# A nanobody against a HicB-like antitoxin, mutation by mutation

We begin with a nanobody of 125 residues, modelled against a HicB-like antitoxin domain-containing protein from Lachnospiraceae.

The starting nanobody: QVQLVESGGGLVQAGGSLRLACIASGRTDSINRMAWFRQAPGKEREFVAAIRVSDGSTYYGESVKGRFTISRDNAKNTVYLQMNRLKPEDTAVYFCAARAILRDPRGRRELVEFWGQGTQVTVSS

The target: MTYYYPAVIRKKEDGYRVDVIDLEDCYGEGKTKEEALEDARYAGVNWLLVESEESMDFPRQTHLDDIVLGEGEEKTMLAFLMPKEGWDE

Here is the predicted structure of the unmutated complex.
Amino acid sequence: MTYYYPAVIRKKEDGYRVDVIDLEDCYGEGKTKEEALEDARYAGVNWLLVESEESMDFPRQTHLDDIVLGEGEEKTMLAFLMPKEGWDE
Amino acid sequence: QVQLVESGGGLVQAGGSLRLACIASGRTDSINRMAWFRQAPGKEREFVAAIRVSDGSTYYGESVKGRFTISRDNAKNTVYLQMNRLKPEDTAVYFCAARAILRDPRGRRELVEFWGQGTQVTVSS
Repeated sequence: MTYYYPAVIRKKEDGYRVDVIDLEDCYGEGKTKEEALEDARYAGVNWLLVESEESMDFPRQTHLDDIVLGEGEEKTMLAFLMPKEGWDE
Repeated sequence: QVQLVESGGGLVQAGGSLRLACIASGRTDSINRMAWFRQAPGKEREFVAAIRVSDGSTYYGESVKGRFTISRDNAKNTVYLQMNRLKPEDTAVYFCAARAILRDPRGRRELVEFWGQGTQVTVSS
């Protein structure tokens, strides 16, 4: 199952941070933009896996057009490919 | 970070019973589910039973429902599989597994699976 959530890419002093804004405390970091995006994808899949152990009521997706960016920020949609669900579900 | 050790396997006649145990050590406070799987030669690994740590809810594979019972002791370090009315088709290596919610160095939560080495159960006809 694939889930989609928007993310904000932020340049930092020594790299990049990517926040998956609809998923609480879900982010990636890296020295390059590409590394930070990949780390955010990894974090997002883990976030959804942990959440699915509690409930399948995943957060609502914010539309990209509704995201207001600060200076130097970028936005993109990330895809999260979920592995087979839990044990005997 | 979590180690699982199975015991209690062996040879038993059809219609008999066995009780498997799985002892967890390490970060056992992080475990949110424990389960048993089995694998017979030439077959894929099959789900047998699971127990949720938070509320004790149990789940069973269709082929064992009504015959097998998963339970956990009050110390939360050991899970059991009581296997009754055993059939030759139950012959397999039985693996204990655990899912734990851990944190990486940056504090992000992740779901991690741990597996035991397995214990052989052989049911003779």

Every structure and every effect on binding here comes from a computer prediction, and none from an experiment. Residues are numbered sequentially along each chain, with no antibody numbering scheme.

Let's see how the nanobody sits. The target offers a loop tryptophan, W87, and the binder surrounds it with R33 and A35 from CDR1, F37 and F47 from the framework, and A97, R99 and E113 from CDR3. On a target helix, E53 takes a hydrogen bond from binder N32 and salt bridges from R33 and R99.

CDR3 covers more of this helical surface. Its I101 and R109 rest on target V50, L111 lies against L49 and E53, and E110 meets Y42 and N46. Its R106 and R108 reach the target's Y27 backbone and the acidic patch formed by E29 and D39.

We compare each mutant with the best design so far, which we call the incumbent.

## R106K

The predicted effect of R106K on binding, judged against the incumbent, is neutral. In CDR3, arginine hydrogen-bonds through the backbone to target Y27 and forms salt bridges with E29 and D39. Lysine does the same and also leans on E29, so either positive side chain seems to serve. We stay with the starting design.

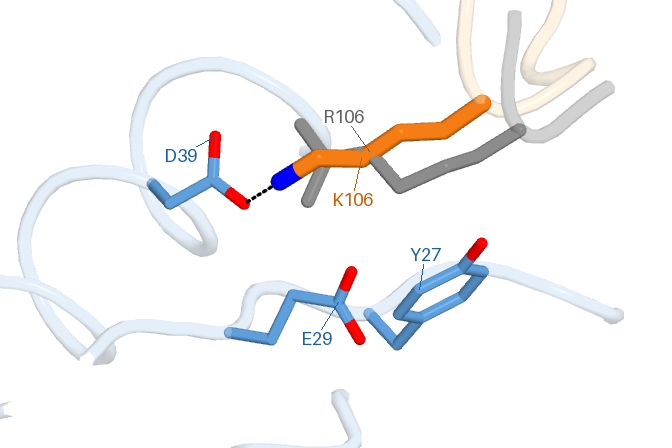
R106K beside target Y27, E29 and D39, with the old side chain in gray, the new one in orange and the target's residues in blue. These views use one predicted model apiece and draw its polar contacts as dashes; the text follows the consensus of the predictions, so the two can differ.

## I101Y

I101Y likely disfavors complex formation, according to the model. This CDR3 isoleucine simply rests on target V50. Tyrosine spreads over V50, E53 and E54, and hydrogen-bonds to E54 and the V50 backbone. Binder R103 and R109 gain contacts too, but R99 loses its salt bridge to target E53, and E110 lets go of Y42 and N46. Making room for the ring may cost more than the new contacts repay. We keep isoleucine.

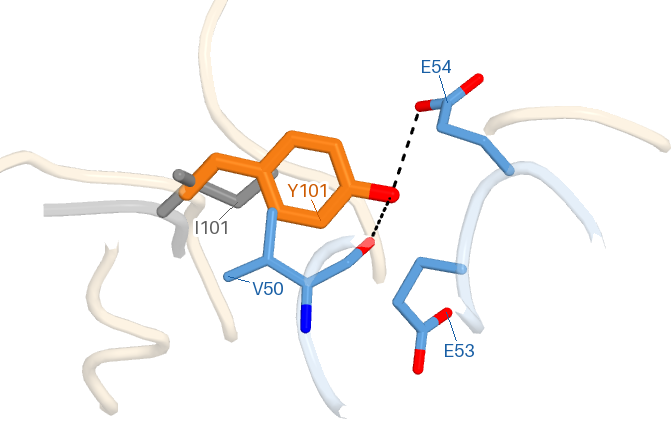
I101Y with target V50, E53 and E54.

## D29S and D55G

Against the target, the mutant with D29S and D55G is predicted to perform on par with the incumbent. These binder positions, in CDR1 and CDR2, make no lasting contact with the target before or after. Binder R52 gains a hydrogen bond to the backbone of target E53, with no evident benefit. Neither mutation is carried forward.

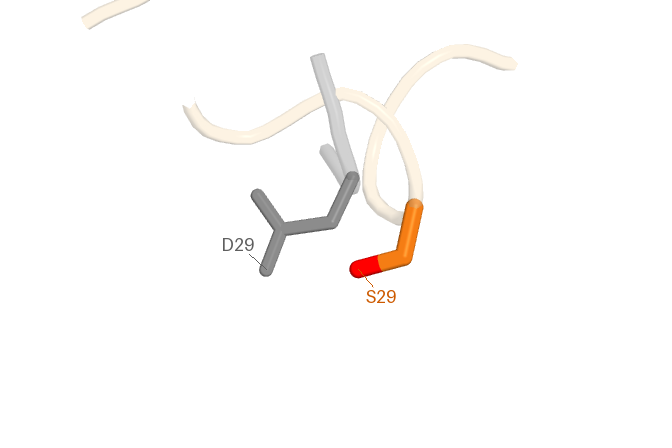
D29S, with no target residue near enough to be drawn.

## R99K

The computed effect of R99K on binding is an improvement over the incumbent. Both side chains reach from CDR3 to pair with target E53 and lie against W87. Perhaps the slimmer lysine fits more easily beside the tryptophan, but the contacts themselves don't explain the gain. This mutant becomes the incumbent.

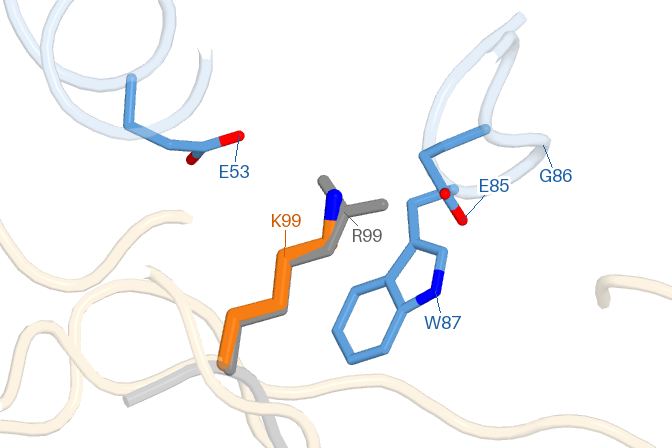
R99K among target E53, E85, G86 and W87.

## N32S and Y59K

Together, N32S and Y59K are predicted to favor complex formation. In CDR1, serine keeps asparagine's hydrogen bond to target E53 and now nestles against that residue. In CDR2, lysine touches target D88, as tyrosine does. A shorter donor may suit E53, and a positive charge may suit the acidic loop, but we can't divide the credit. Both mutations join R99K in the incumbent.

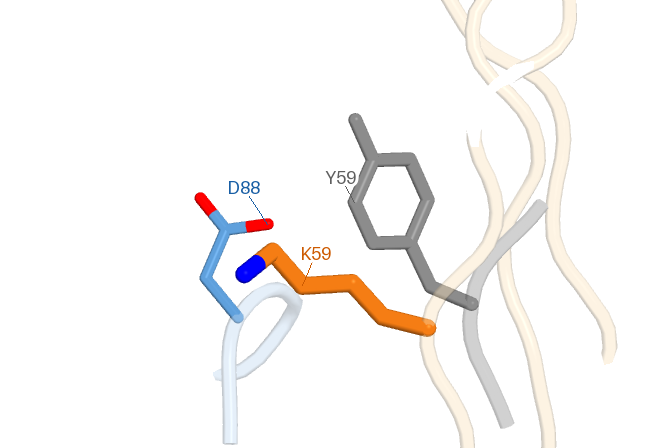
Y59K next to target D88.

## K99R

The K99R mutant performs worse than the incumbent in the prediction. In this background, CDR3's K99 pairs with target E85 and still lies on W87. Arginine keeps both partners, while binder R33 settles against target E53 and binder R52 loses a salt bridge to it. The swap now favors lysine in both directions, which suggests that shape matters here as well as charge. K99 stays.

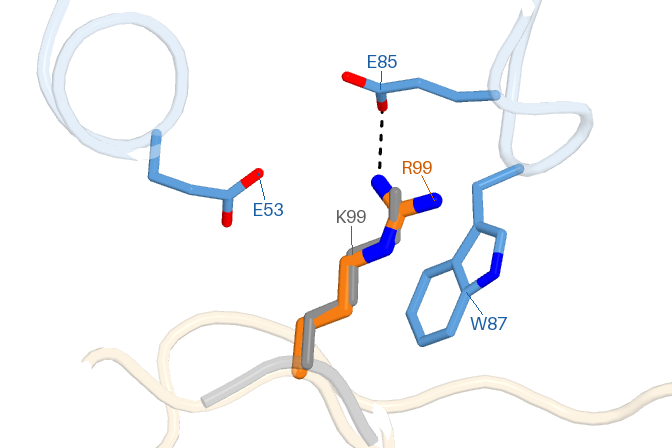
K99R with target E53, E85 and W87.

## S32D

The modelled effect of S32D on binding, judged against the incumbent, is a reduction. The CDR1 serine hydrogen-bonds to target E53 and sits snugly against it. Aspartate gives that up and puts one carboxylate close to another, so repulsion is the natural reading. We keep serine.

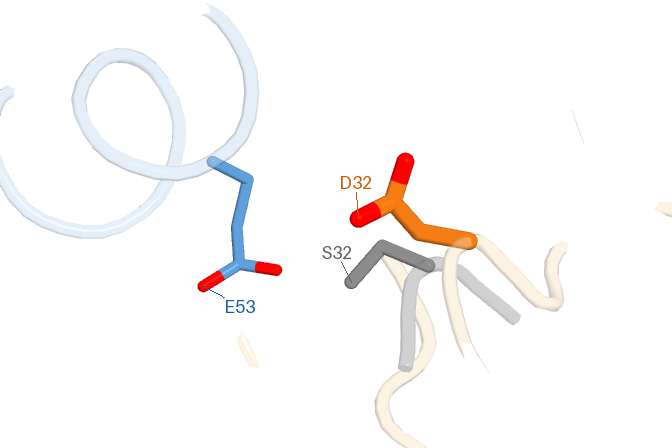
S32D beside target E53.

## E110I

E110I likely favors complex formation, by this prediction. The CDR3 glutamate hydrogen-bonds to target Y42 and rests on N46, and isoleucine retains only the N46 contact. Why might giving up a hydrogen bond help? Plausibly, a carboxylate is costly to pull out of water against an acidic target, while a nonpolar side chain covers the helix without that penalty. E110I goes into the incumbent.

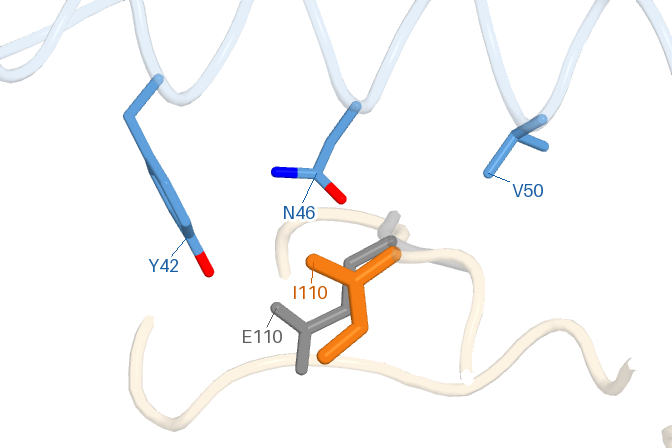
E110I with target Y42, N46 and V50.

## R106K in the current background

Against the target, this R106K mutant is expected to perform on par with the incumbent. Lysine again preserves arginine's salt bridges to target E29 and D39 and adds close contact with E29. Binder L111 also gains a backbone hydrogen bond to target N46. Charge still looks like the essential feature, and R106 remains.

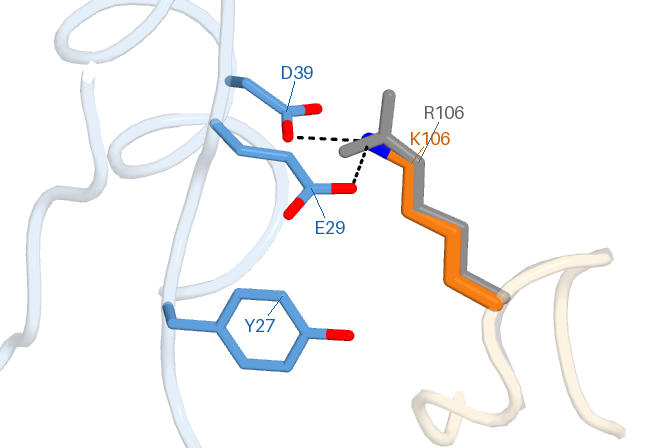
R106K near target Y27, E29 and D39.

## R106K and V112D

The predicted effect of R106K with V112D on binding is neutral. Lysine holds target E29 and D39 as arginine does, and the backbone hydrogen bond from binder L111 to target N46 reappears. Position 112, also in CDR3, has no stable partner on the target as either valine or aspartate. The incumbent is unchanged.

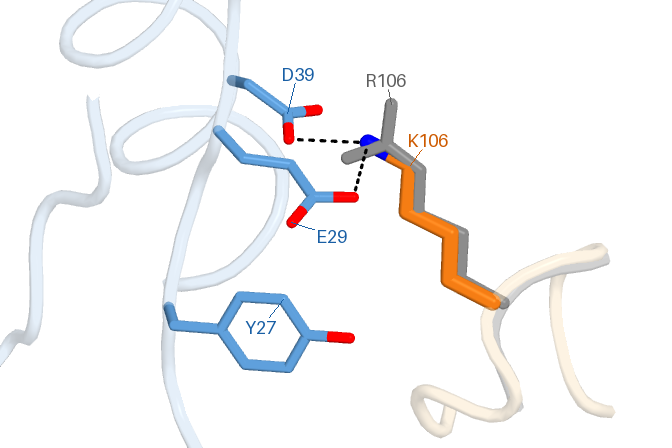
R106K in the double mutant, with target Y27, E29 and D39.

## V112D

On its own, V112D likely leaves complex formation unaffected in the model. Neither side chain engages the target, which may be why a negative charge is tolerated here. Binder L111 again bonds through the backbone to target N46, and again we see no advantage. We keep valine.

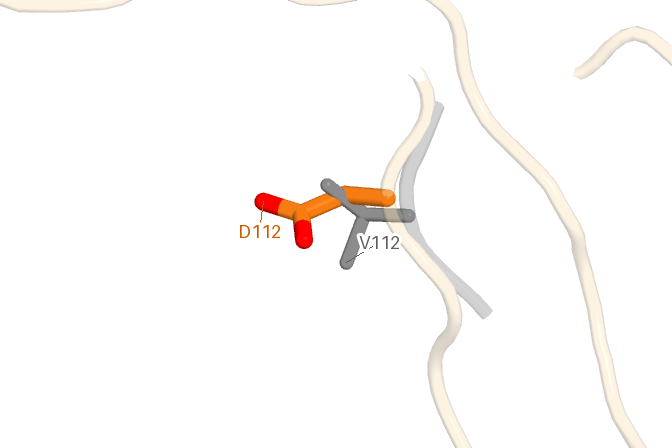
V112D, with no target residue close enough to show.

## R106E

The R106E mutant is predicted to perform worse than the incumbent. Arginine's salt bridges to target E29 and D39 vanish, and glutamate finds no lasting contact to replace them. Nearby in CDR3, R108 stops lying against target Y27 and A43. With lysine tolerated and glutamate penalized, we can infer that this patch wants a positive charge. R106 stays.

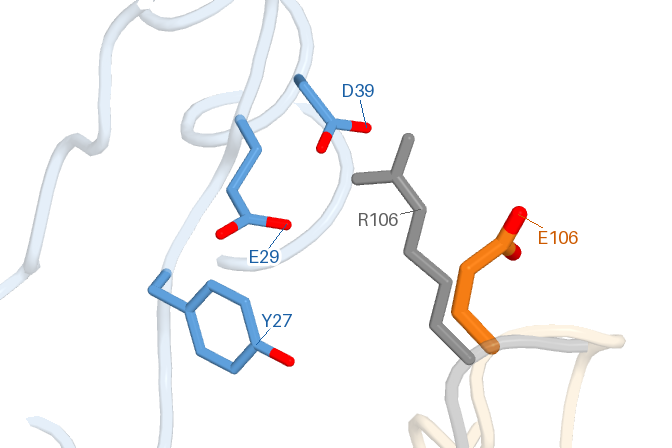
R106E with target Y27, E29 and D39.

## S54K

Judged against the incumbent, the computed effect of S54K on binding is neutral. The binder's CDR2 serine makes no consistent contact, and lysine only grazes target E54. Opposite charges apparently earn little from so glancing an encounter. We leave this mutation behind.

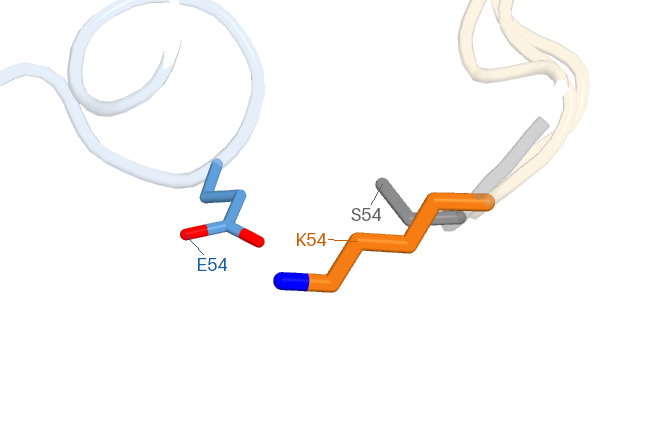
The binder's S54K near the target's E54.

## A35L

A35L is expected to disfavor complex formation. This CDR1 alanine lines the pocket for target W87. Leucine touches the tryptophan too, and binder W115 joins in, but R33 loses its contact with the ring and E113 loses its hydrogen bond to it. The extra bulk probably nudges W87 out of its seat. We keep alanine.

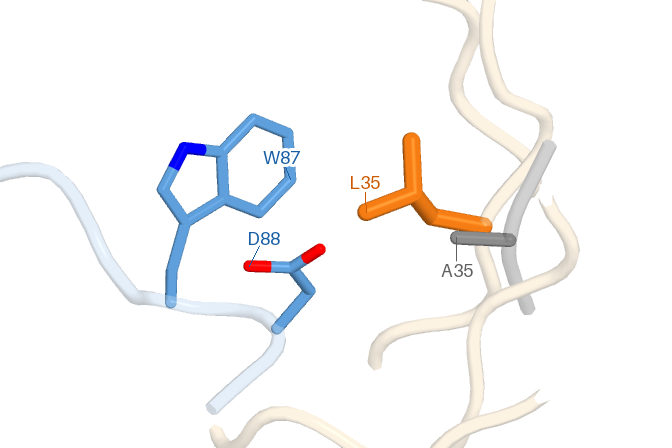
A35L with target W87 and D88.

## R33V

Against the target, the R33V mutant is modelled as performing worse than the incumbent. The CDR1 arginine bridges target E53 and E85 while lying against W87, and valine keeps only the tryptophan contact. Binder K99 picks up a salt bridge to E53, but S32 sits less closely on that glutamate, and R109 loses its salt bridge to target E54. Arginine's reach and charge seem to tie the target's helix and loop together, and it stays.

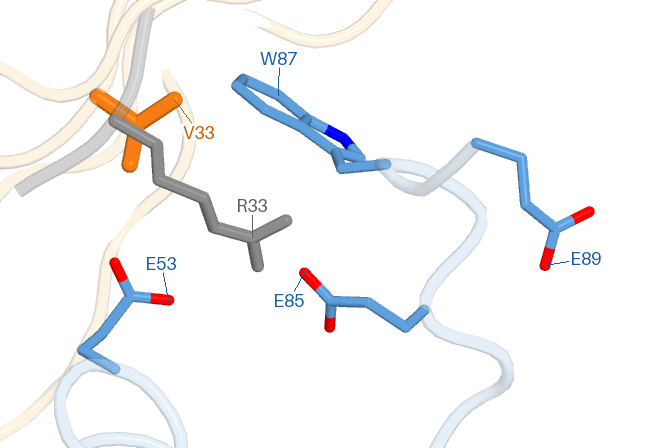
R33V among target E53, E85, W87 and E89.

## A98Y

The predicted effect of A98Y on binding is a reduction relative to the incumbent. At this position near the base of CDR3, alanine and tyrosine both merely brush target W87, so the contacts offer no explanation. The large ring might disturb the binder's own loop. Alanine is retained.

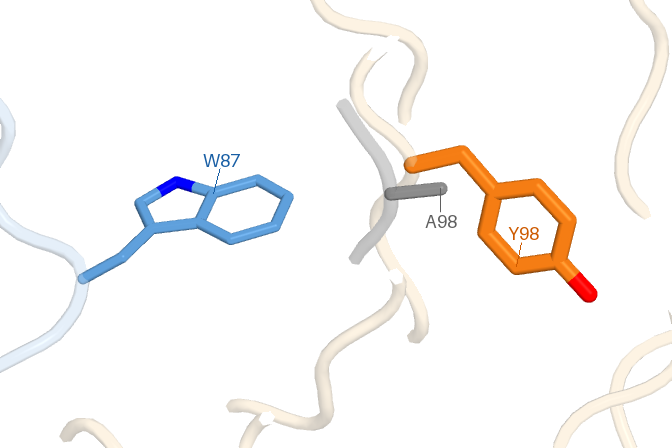
A98Y near target W87.

## D104W

D104W likely disfavors complex formation, and the predicted loss is large. The CDR3 aspartate only skims target Y42. Tryptophan makes no lasting contact, and binder R108 no longer rests against target Y27. Those changes seem too small for such a result. One possibility is that aspartate helps hold this arginine-rich loop in shape. We keep D104.

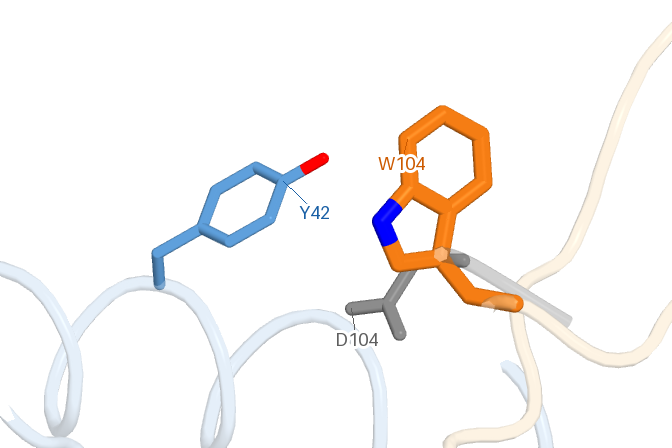
D104W with target Y42.

## R33H and R109W

The mutant with R33H and R109W is predicted to perform worse than the incumbent. In CDR1, histidine touches target W87 and E53, but offers a hydrogen bond to E53 in place of arginine's salt bridges to E53 and E85. In CDR3, tryptophan stays on target V50 and gives up the salt bridge to E54.

Around them, binder K99 switches from target E85 to E53, and binder S54 and I101 gain contacts with the helix. Lost charge pairing is a plausible cause, though we can't assign it to either mutation. Neither is kept.

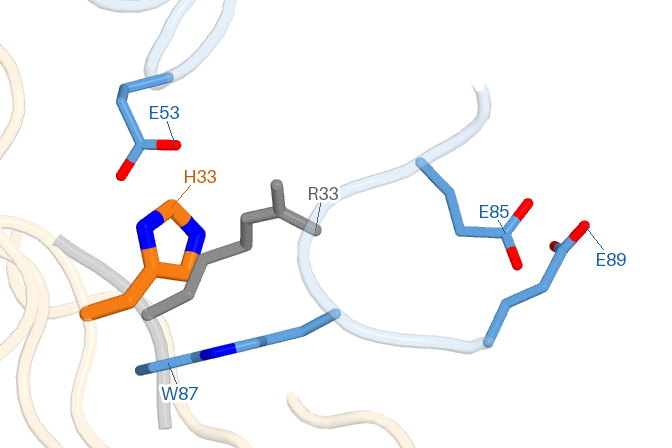
R33H among target E53, E85, W87 and E89.

## The design with N32S, Y59K, R99K and E110I

The best design overall carries these four mutations. It is predicted to bind far better than the start, and its interface is modelled with confidence.

Its sequence: QVQLVESGGGLVQAGGSLRLACIASGRTDSISRMAWFRQAPGKEREFVAAIRVSDGSTKYGESVKGRFTISRDNAKNTVYLQMNRLKPEDTAVYFCAAKAILRDPRGRRILVEFWGQGTQVTVSS

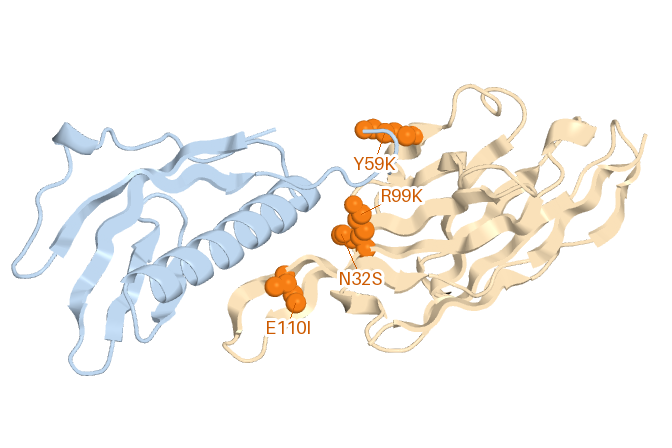
The whole final complex, with the target in pale blue, the binder in pale orange and the side chains that differ from the start as orange spheres.

So what does this target want? The predictions favor a close-fitting pocket for its W87, with binder F37 and F47 as aromatic walls, small A35 and A97, and a hydrogen bond from E113. They favor positive side chains that reach its acids directly: arginine at 33 for E53 and E85, lysine over arginine at 99 for E85, and either one at 106 for E29 and D39. Binder R108 and R109 continue that pattern at target D39 and E54.

Along the helix, the favored design puts aliphatic side chains at 101, 110 and 111. It also has serine at 32, bonded to target E53, and lysine at 59. Their gain is seen only as a pair, and K59 is not among the final design's steady contacts.

The predictions argue against acids at binder positions 32, 106 and 110, against giving up R33, and against extra bulk at 35, 98 and 101. They argue most strongly against tryptophan in place of D104, a residue that hardly meets the target at all.